Nanobody design against a carrier domain-containing protein

The target was a carrier domain-containing protein from Alphaproteobacteria.

Target sequence: MDTYAAATELAYPEISEIFADVFQHAGPLTRGTSPEDVSRWDSLQHIALIRALETTFAVRLSMDEMMEIRSVGDIERVLGRHGV

Starting nanobody, numbered sequentially along the chain: QVQLQESGGGLVQPGGSLRLSCAASGFSDGIVILSWVRQAPGEGREWVSDIIVILNMIFYADSVKGRFTIARDNVKNTLYLLMDSLKSDDTAVYYCARKDVDLDGPPMTVTEHWGQGTQVTVSS

Predicted complex (target, then binder):
Amino acid sequence: MDTYAAATELAYPEISEIFADVFQHAGPLTRGTSPEDVSRWDSLQHIALIRALETTFAVRLSMDEMMEIRSVGDIERVLGRHGV
Amino acid sequence: QVQLQESGGGLVQPGGSLRLSCAASGFSDGIVILSWVRQAPGEGREWVSDIIVILNMIFYADSVKGRFTIARDNVKNTLYLLMDSLKSDDTAVYYCARKDVDLDGPPMTVTEHWGQGTQVTVSS
Repeated sequence: MDTYAAATELAYPEISEIFADVFQHAGPLTRGTSPEDVSRWDSLQHIALIRALETTFAVRLSMDEMMEIRSVGDIERVLGRHGV
Repeated sequence: QVQLQESGGGLVQPGGSLRLSCAASGFSDGIVILSWVRQAPGEGREWVSDIIVILNMIFYADSVKGRFTIARDNVKNTLYLLMDSLKSDDTAVYYCARKDVDLDGPPMTVTEHWGQGTQVTVSS
């Protein structure tokens, strides 16, 4: 059986919808989910992810924050700093 | 105007190494992605690796992970592909490509530019 990570309650459930929309990824997410786990998480879709996060959470991410995002856990940490 | 010129291709034995170079020029207002893409005889183009320049974020195709390394010289505006442990199925024309991504309005827009390619042949 393929690895099924236990469903982790994310601080931001919207992230799952963003991953479905941006990456066509419907599988469960964990804080460790990264480009190695998501086949369509390539260079262009990384930029699309940033835009989707900014739109969904009404935030403006800095260049440093865009560089920081390498996993779902990174997304949660960055969003937490923006108080969303 | 964006211009891309590849060099460094050639004939190499299996297990060998090559370094490809792409001299890139041209102004950008947006986010730049620099890529290596290859095309084997009789096949479609296959993406190999790229870098989101401003973020220094690098991606590799599974077929080349651990064997190929993308690198960039900001001073010379040159993109490199360091190819190690070459196999016969790495034989292809290797293209340098650039995507200029503009985020200012919906939708996100992408402008693509391509070099003319450099031949890599892996043969015993």

All structures and binding effects here were computed, and would need experiments to confirm them.

Round 1 swapped D to N at position 50 in the binder's CDR2, where the aspartate hydrogen-bonded to target S43. Grafting this onto the starting design loosened its predicted grip, and the swap was dropped. N50 kept the bond and packed against S43, while binder F59 lost contact with target P35. That loss may have mattered, but the contacts gave no clear cause.

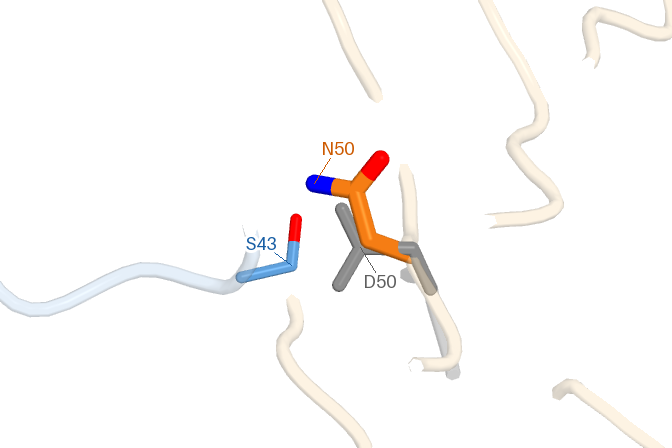
D to N at position 50 beside target S43, with the old side chain gray, the new one orange and the target's residues blue. The close-ups each come from a single predicted structure, whose polar contacts are dashed; only those that persist from model to model count as bonds in the text.

Round 2 combined I to F at position 52, M to Y at position 57 and P to G at position 107. In CDR2, I52 had packed against target S43, H46 and I47, and M57 against target H46 and R70; P107 in CDR3 only grazed target R51. For this variant, predicted binding deteriorated sharply, and it was discarded. It could not be placed reliably on the target. The larger rings may have crowded the interface, though no swap could be blamed individually.

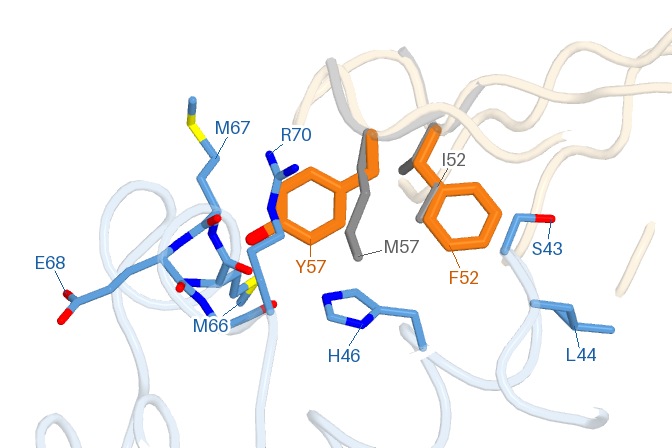
I to F at position 52 and M to Y at position 57, laid onto the earlier design's pose near target S43, H46 and R70.

Round 3 swapped F to Y at position 59 in CDR2, whose ring lay against target P35, W41, D42 and S43. When the binder took on tyrosine, its predicted engagement was about the same, so F59 stayed. Y59 added packing and a hydrogen bond to target H46. Elsewhere, binder W47 reached target D42 and binder D50 bonded to the target S43 backbone. These gains may have been offset as D50 neared the like-charged D42 and binder V101 lost target I47.

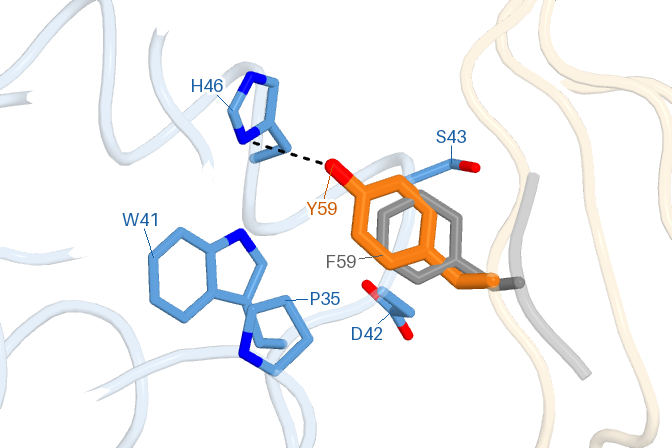
F to Y at position 59 with target P35, W41, D42, S43 and H46.

Round 4 swapped D to Q at position 50, I to T at position 52 and M to S at position 57. Together, the old residues had touched target S43, H46, I47 and R70. Grafting these onto the best design so far greatly loosened its modelled grip, and none was kept. No dependable binding arrangement emerged. Smaller, polar residues at 52 and 57 plausibly removed useful packing, but the effects were not separated.

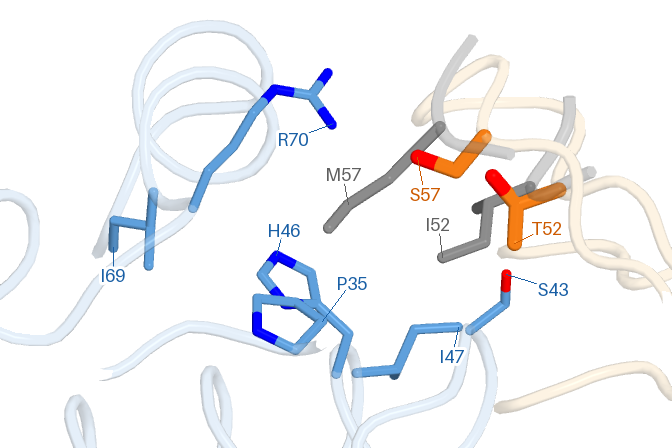
I to T at position 52 and M to S at position 57 near target S43, H46, I47 and R70.

Round 5 swapped I to F at position 31 in CDR1, which rested on target I47. For this variant, predicted binding improved, making it the best design so far. F31 held I47 and also reached target M66, suggesting that the larger ring covered more hydrophobic surface.

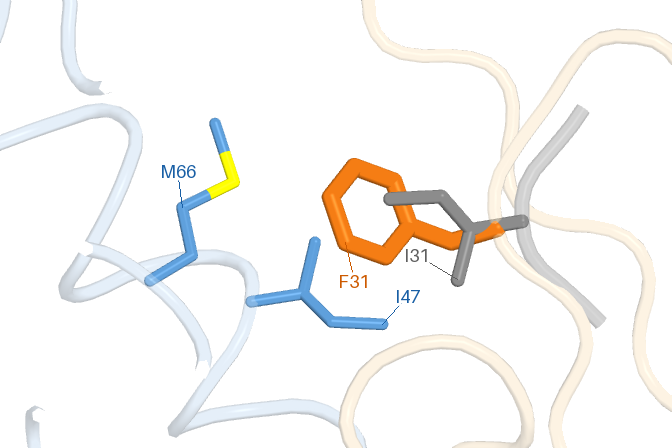
I to F at position 31 with target I47 and M66.

Round 6 swapped F to P at position 31, replacing the ring that touched target I47 and M66. With proline, the binder's expected engagement was impaired, and F31 stayed. P31 touched only I47, although binder D50 gained packing against target S43. Proline probably lacked the reach, and may also have constrained the loop.

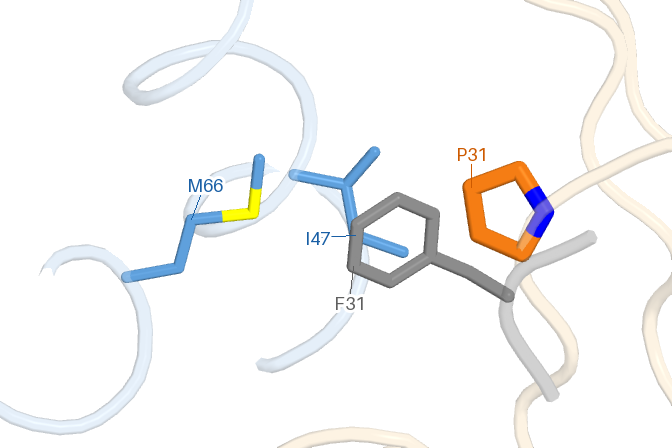
F to P at position 31 with target I47 and M66.

Round 7 swapped I to V at position 52, where isoleucine met target S43, H46 and I47. Grafting valine onto the best design so far loosened its computed grip, so I52 remained. V52 kept S43 and I47 but lost H46, while binder D50 picked up packing on S43. Isoleucine's extra carbon apparently helped fill the space beside the histidine.

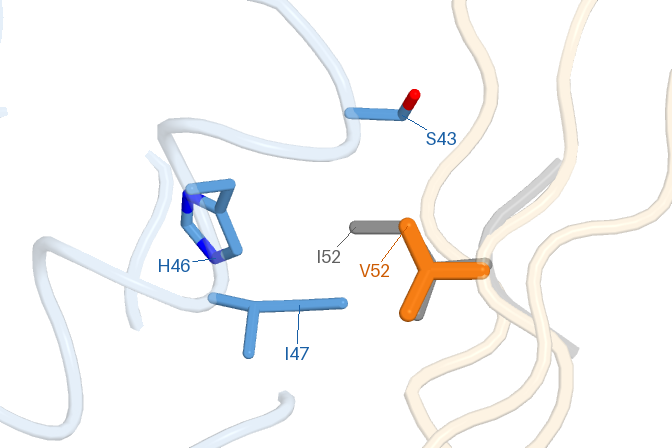
I to V at position 52 with target S43, H46 and I47.

Round 8 swapped L to V at position 55 in CDR2. The leucine had nestled against target M66 and M67, with its backbone hydrogen-bonded to target R70. For the valine variant, modelled binding deteriorated, and L55 stayed. V55 still touched both methionines but lost the bond; binder D50 again gained packing on target S43. The shorter side chain, branched close to the backbone, may have shifted the loop.

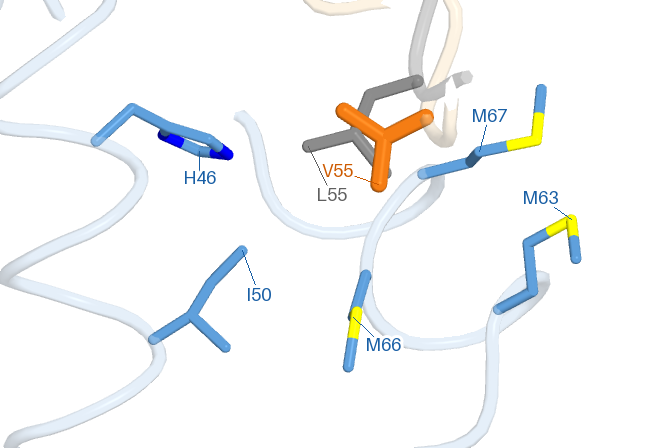
L to V at position 55 near target M63, M66 and M67.

Round 9 combined N to D at position 56 in CDR2 with K to R at position 99 and P to D at position 106 in CDR3. N56 had only brushed target R70, as P106 had target R51, and K99 had no consistent partner. When the binder took on all three, its predicted engagement was enhanced, and they were carried forward. R99 hydrogen-bonded to target S43, D106 formed a salt bridge with target R51, and D56 still hardly met R70. Binder D50 also packed against S43. The new polar contacts probably helped, though no swap was tested alone.

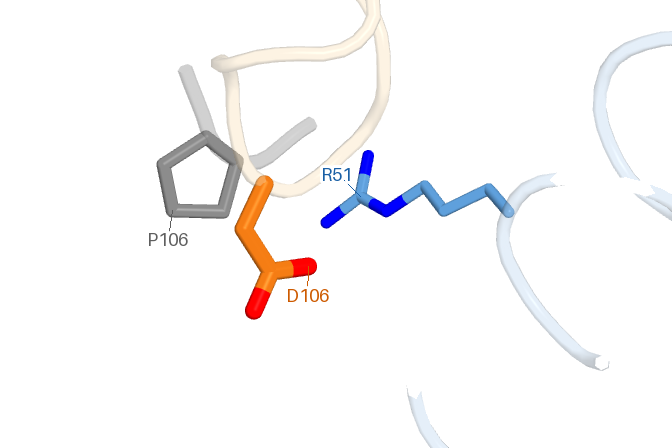
P to D at position 106 with target R51.

Round 10 swapped I to V at position 54 in CDR2, which leaned on target M63. Grafting it onto the best design so far left the predicted grip essentially unchanged, and I54 was retained. V54 also reached M63, so the extra carbon seemed to add little.

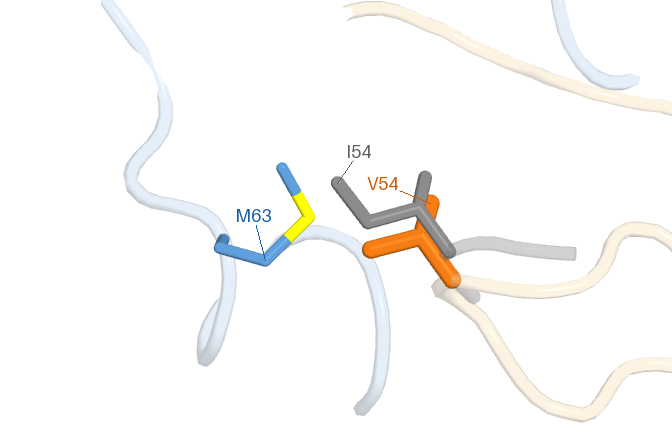
I to V at position 54 with target M63.

Round 11 swapped L to Q at position 55, replacing the leucine that contacted target M66, M67 and R70. For the glutamine variant, computed binding deteriorated severely, and it was set aside. Q55 kept those contacts, packed against target H46, and hydrogen-bonded to H46 and the backbones of target M66 and I69. The added bonds probably failed to repay the cost of taking a polar amide out of water and placing it among methionines.

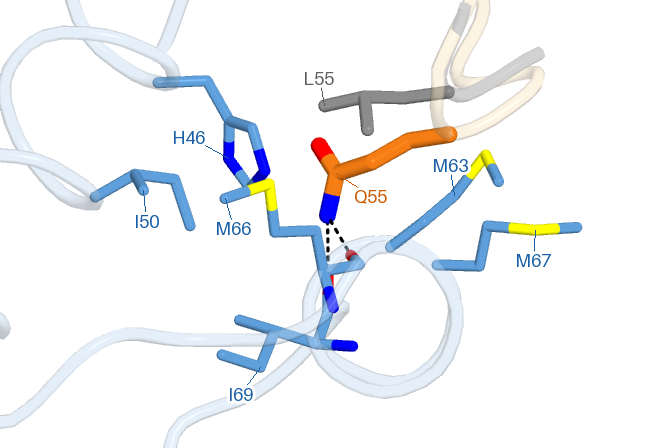
L to Q at position 55 near target H46, M66, M67 and I69.

Round 12 swapped L to N at position 55, R to V at position 99 and G to L at position 105. L55 had contacted target M66, M67 and R70, R99 had bonded to target S43, and the G105 backbone in CDR3 to target R51. With these swaps, the binder's expected engagement was heavily impaired, and none was adopted. N55 lost M66 and V99 had no lasting contact, while L105 kept the backbone bond. A polar residue at 55 was again a plausible cause, but not an isolated one.

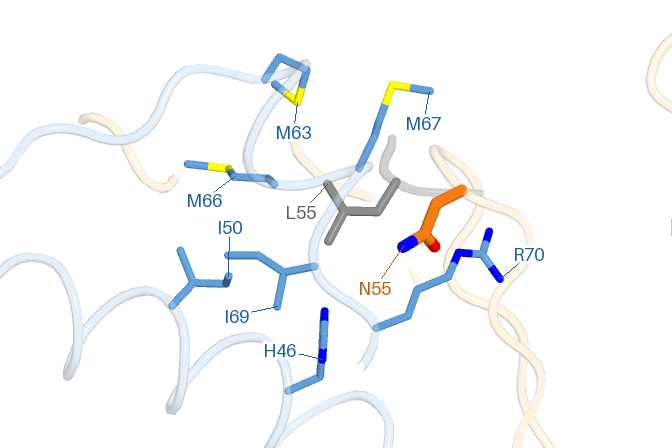
L to N at position 55 near target M66, M67 and R70.

Round 13 swapped L to F at position 103 in CDR3, where leucine touched only target I47. Grafting phenylalanine on improved the modelled grip, giving a new best design so far. F103 lay across target I47, I50, R51 and E54, and its backbone hydrogen-bonded to R51. This broader cover of the helix apparently outweighed losing the salt bridge between binder D106 and target R51.

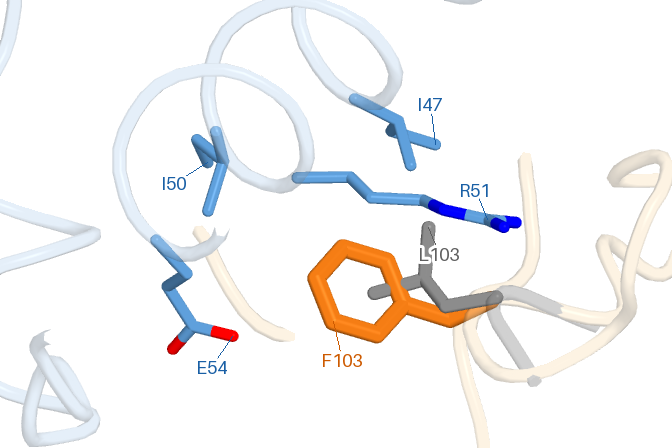
L to F at position 103 with target I47, I50, R51 and E54.

Round 14 swapped L to G at position 55, M to R at position 57 and G to D at position 105. L55 had met target M66, M67 and R70, M57 target H46 and R70, and G105 target R51. For this variant, predicted binding deteriorated greatly, and it was dropped. Its position on the target was too uncertain to assign contacts. Removing leucine's packing or bringing a positive charge near R70 could have contributed.

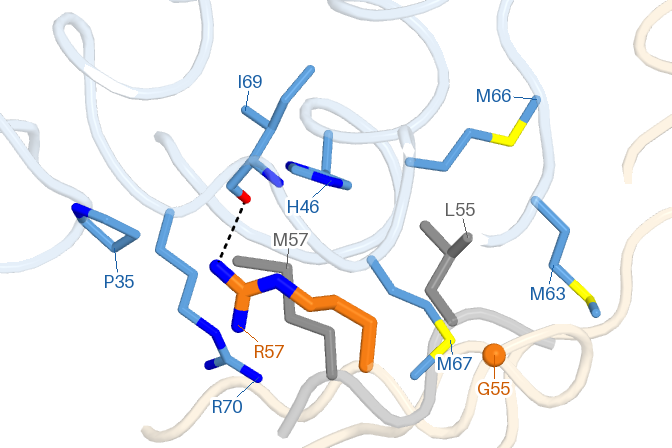
L to G at position 55 and M to R at position 57 near target H46, M66, M67 and R70.

Round 15 repeated I to V at position 54, still against target M63, now in the binder carrying F103. With valine, computed engagement was roughly preserved, and I54 stayed. V54 held the same contact, again suggesting that either side chain sufficed.

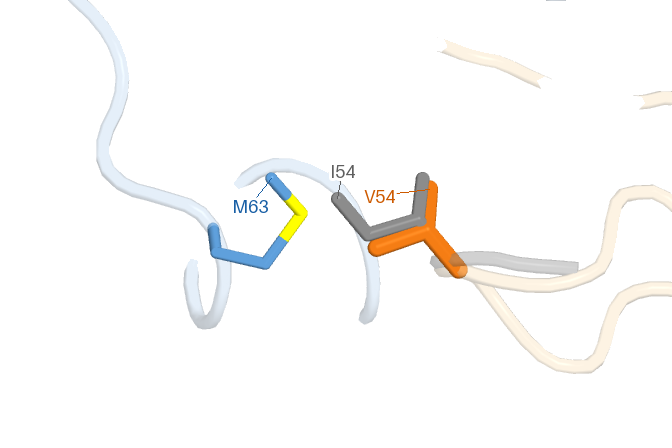
I to V at position 54 beside target M63.

Round 16 swapped G to S at position 105, whose backbone bonded to target R51. Grafting serine onto the best design so far left its predicted grip about the same, so G105 remained. S105 kept the bond, which presumably depended little on the side chain.

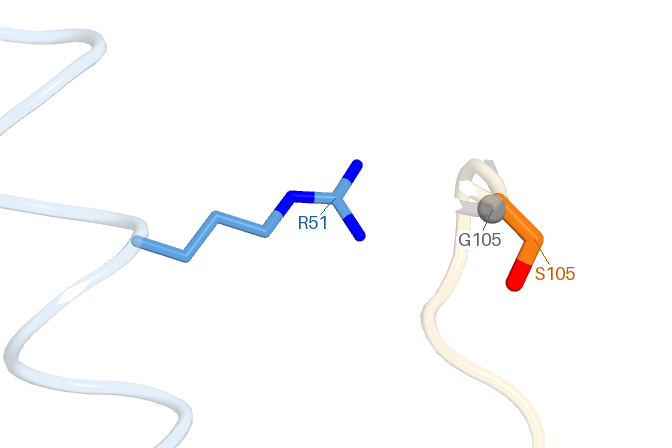
G to S at position 105 with target R51.

The best design overall came from round 13 and was predicted to bind far better than the start, with a confidently modelled interface. It carried I to F at position 31, N to D at position 56, K to R at position 99, L to F at position 103 and P to D at position 106.

Final sequence: QVQLQESGGGLVQPGGSLRLSCAASGFSDGFVILSWVRQAPGEGREWVSDIIVILDMIFYADSVKGRFTIARDNVKNTLYLLMDSLKSDDTAVYYCARRDVDFDGDPMTVTEHWGQGTQVTVSS

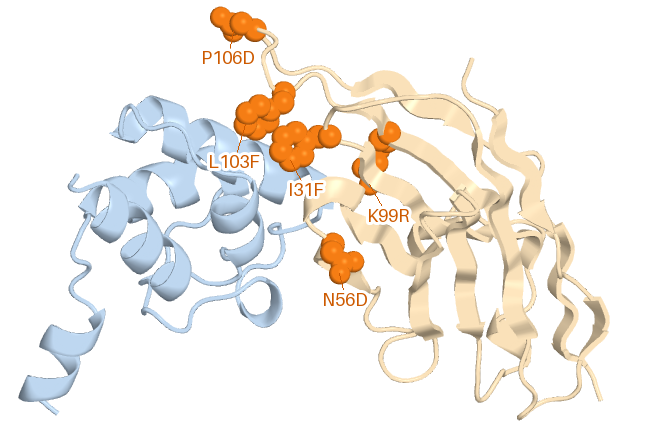
The final complex, with the target pale blue, the binder pale orange and side chains that differ from the start as orange spheres.

The predictions favored broad hydrophobic cover of the target helix around L44 and I47, supplied by binder F31, I33, I52, V101, F103, M108 and V110. Phenylalanine was preferred at both 31 and 103, although F31 no longer reached target M66 in the final model. In CDR2, they favored leucine at 55 against target M66 and M67, isoleucine at 52 and aspartate at 50, with binder M57 and F59 adding packing. Hydrogen bonds to target S43, R51 and R70 accompanied this core, and binder D56, R99 and D106 were supported only as a set. Valine at 54, tyrosine at 59 and serine at 105 were tolerated without gain. The predictions argued against proline at 31, asparagine at 50, shortening 52 or 55, the tested combinations replacing M57, and especially a polar side chain at 55, even one that added hydrogen bonds.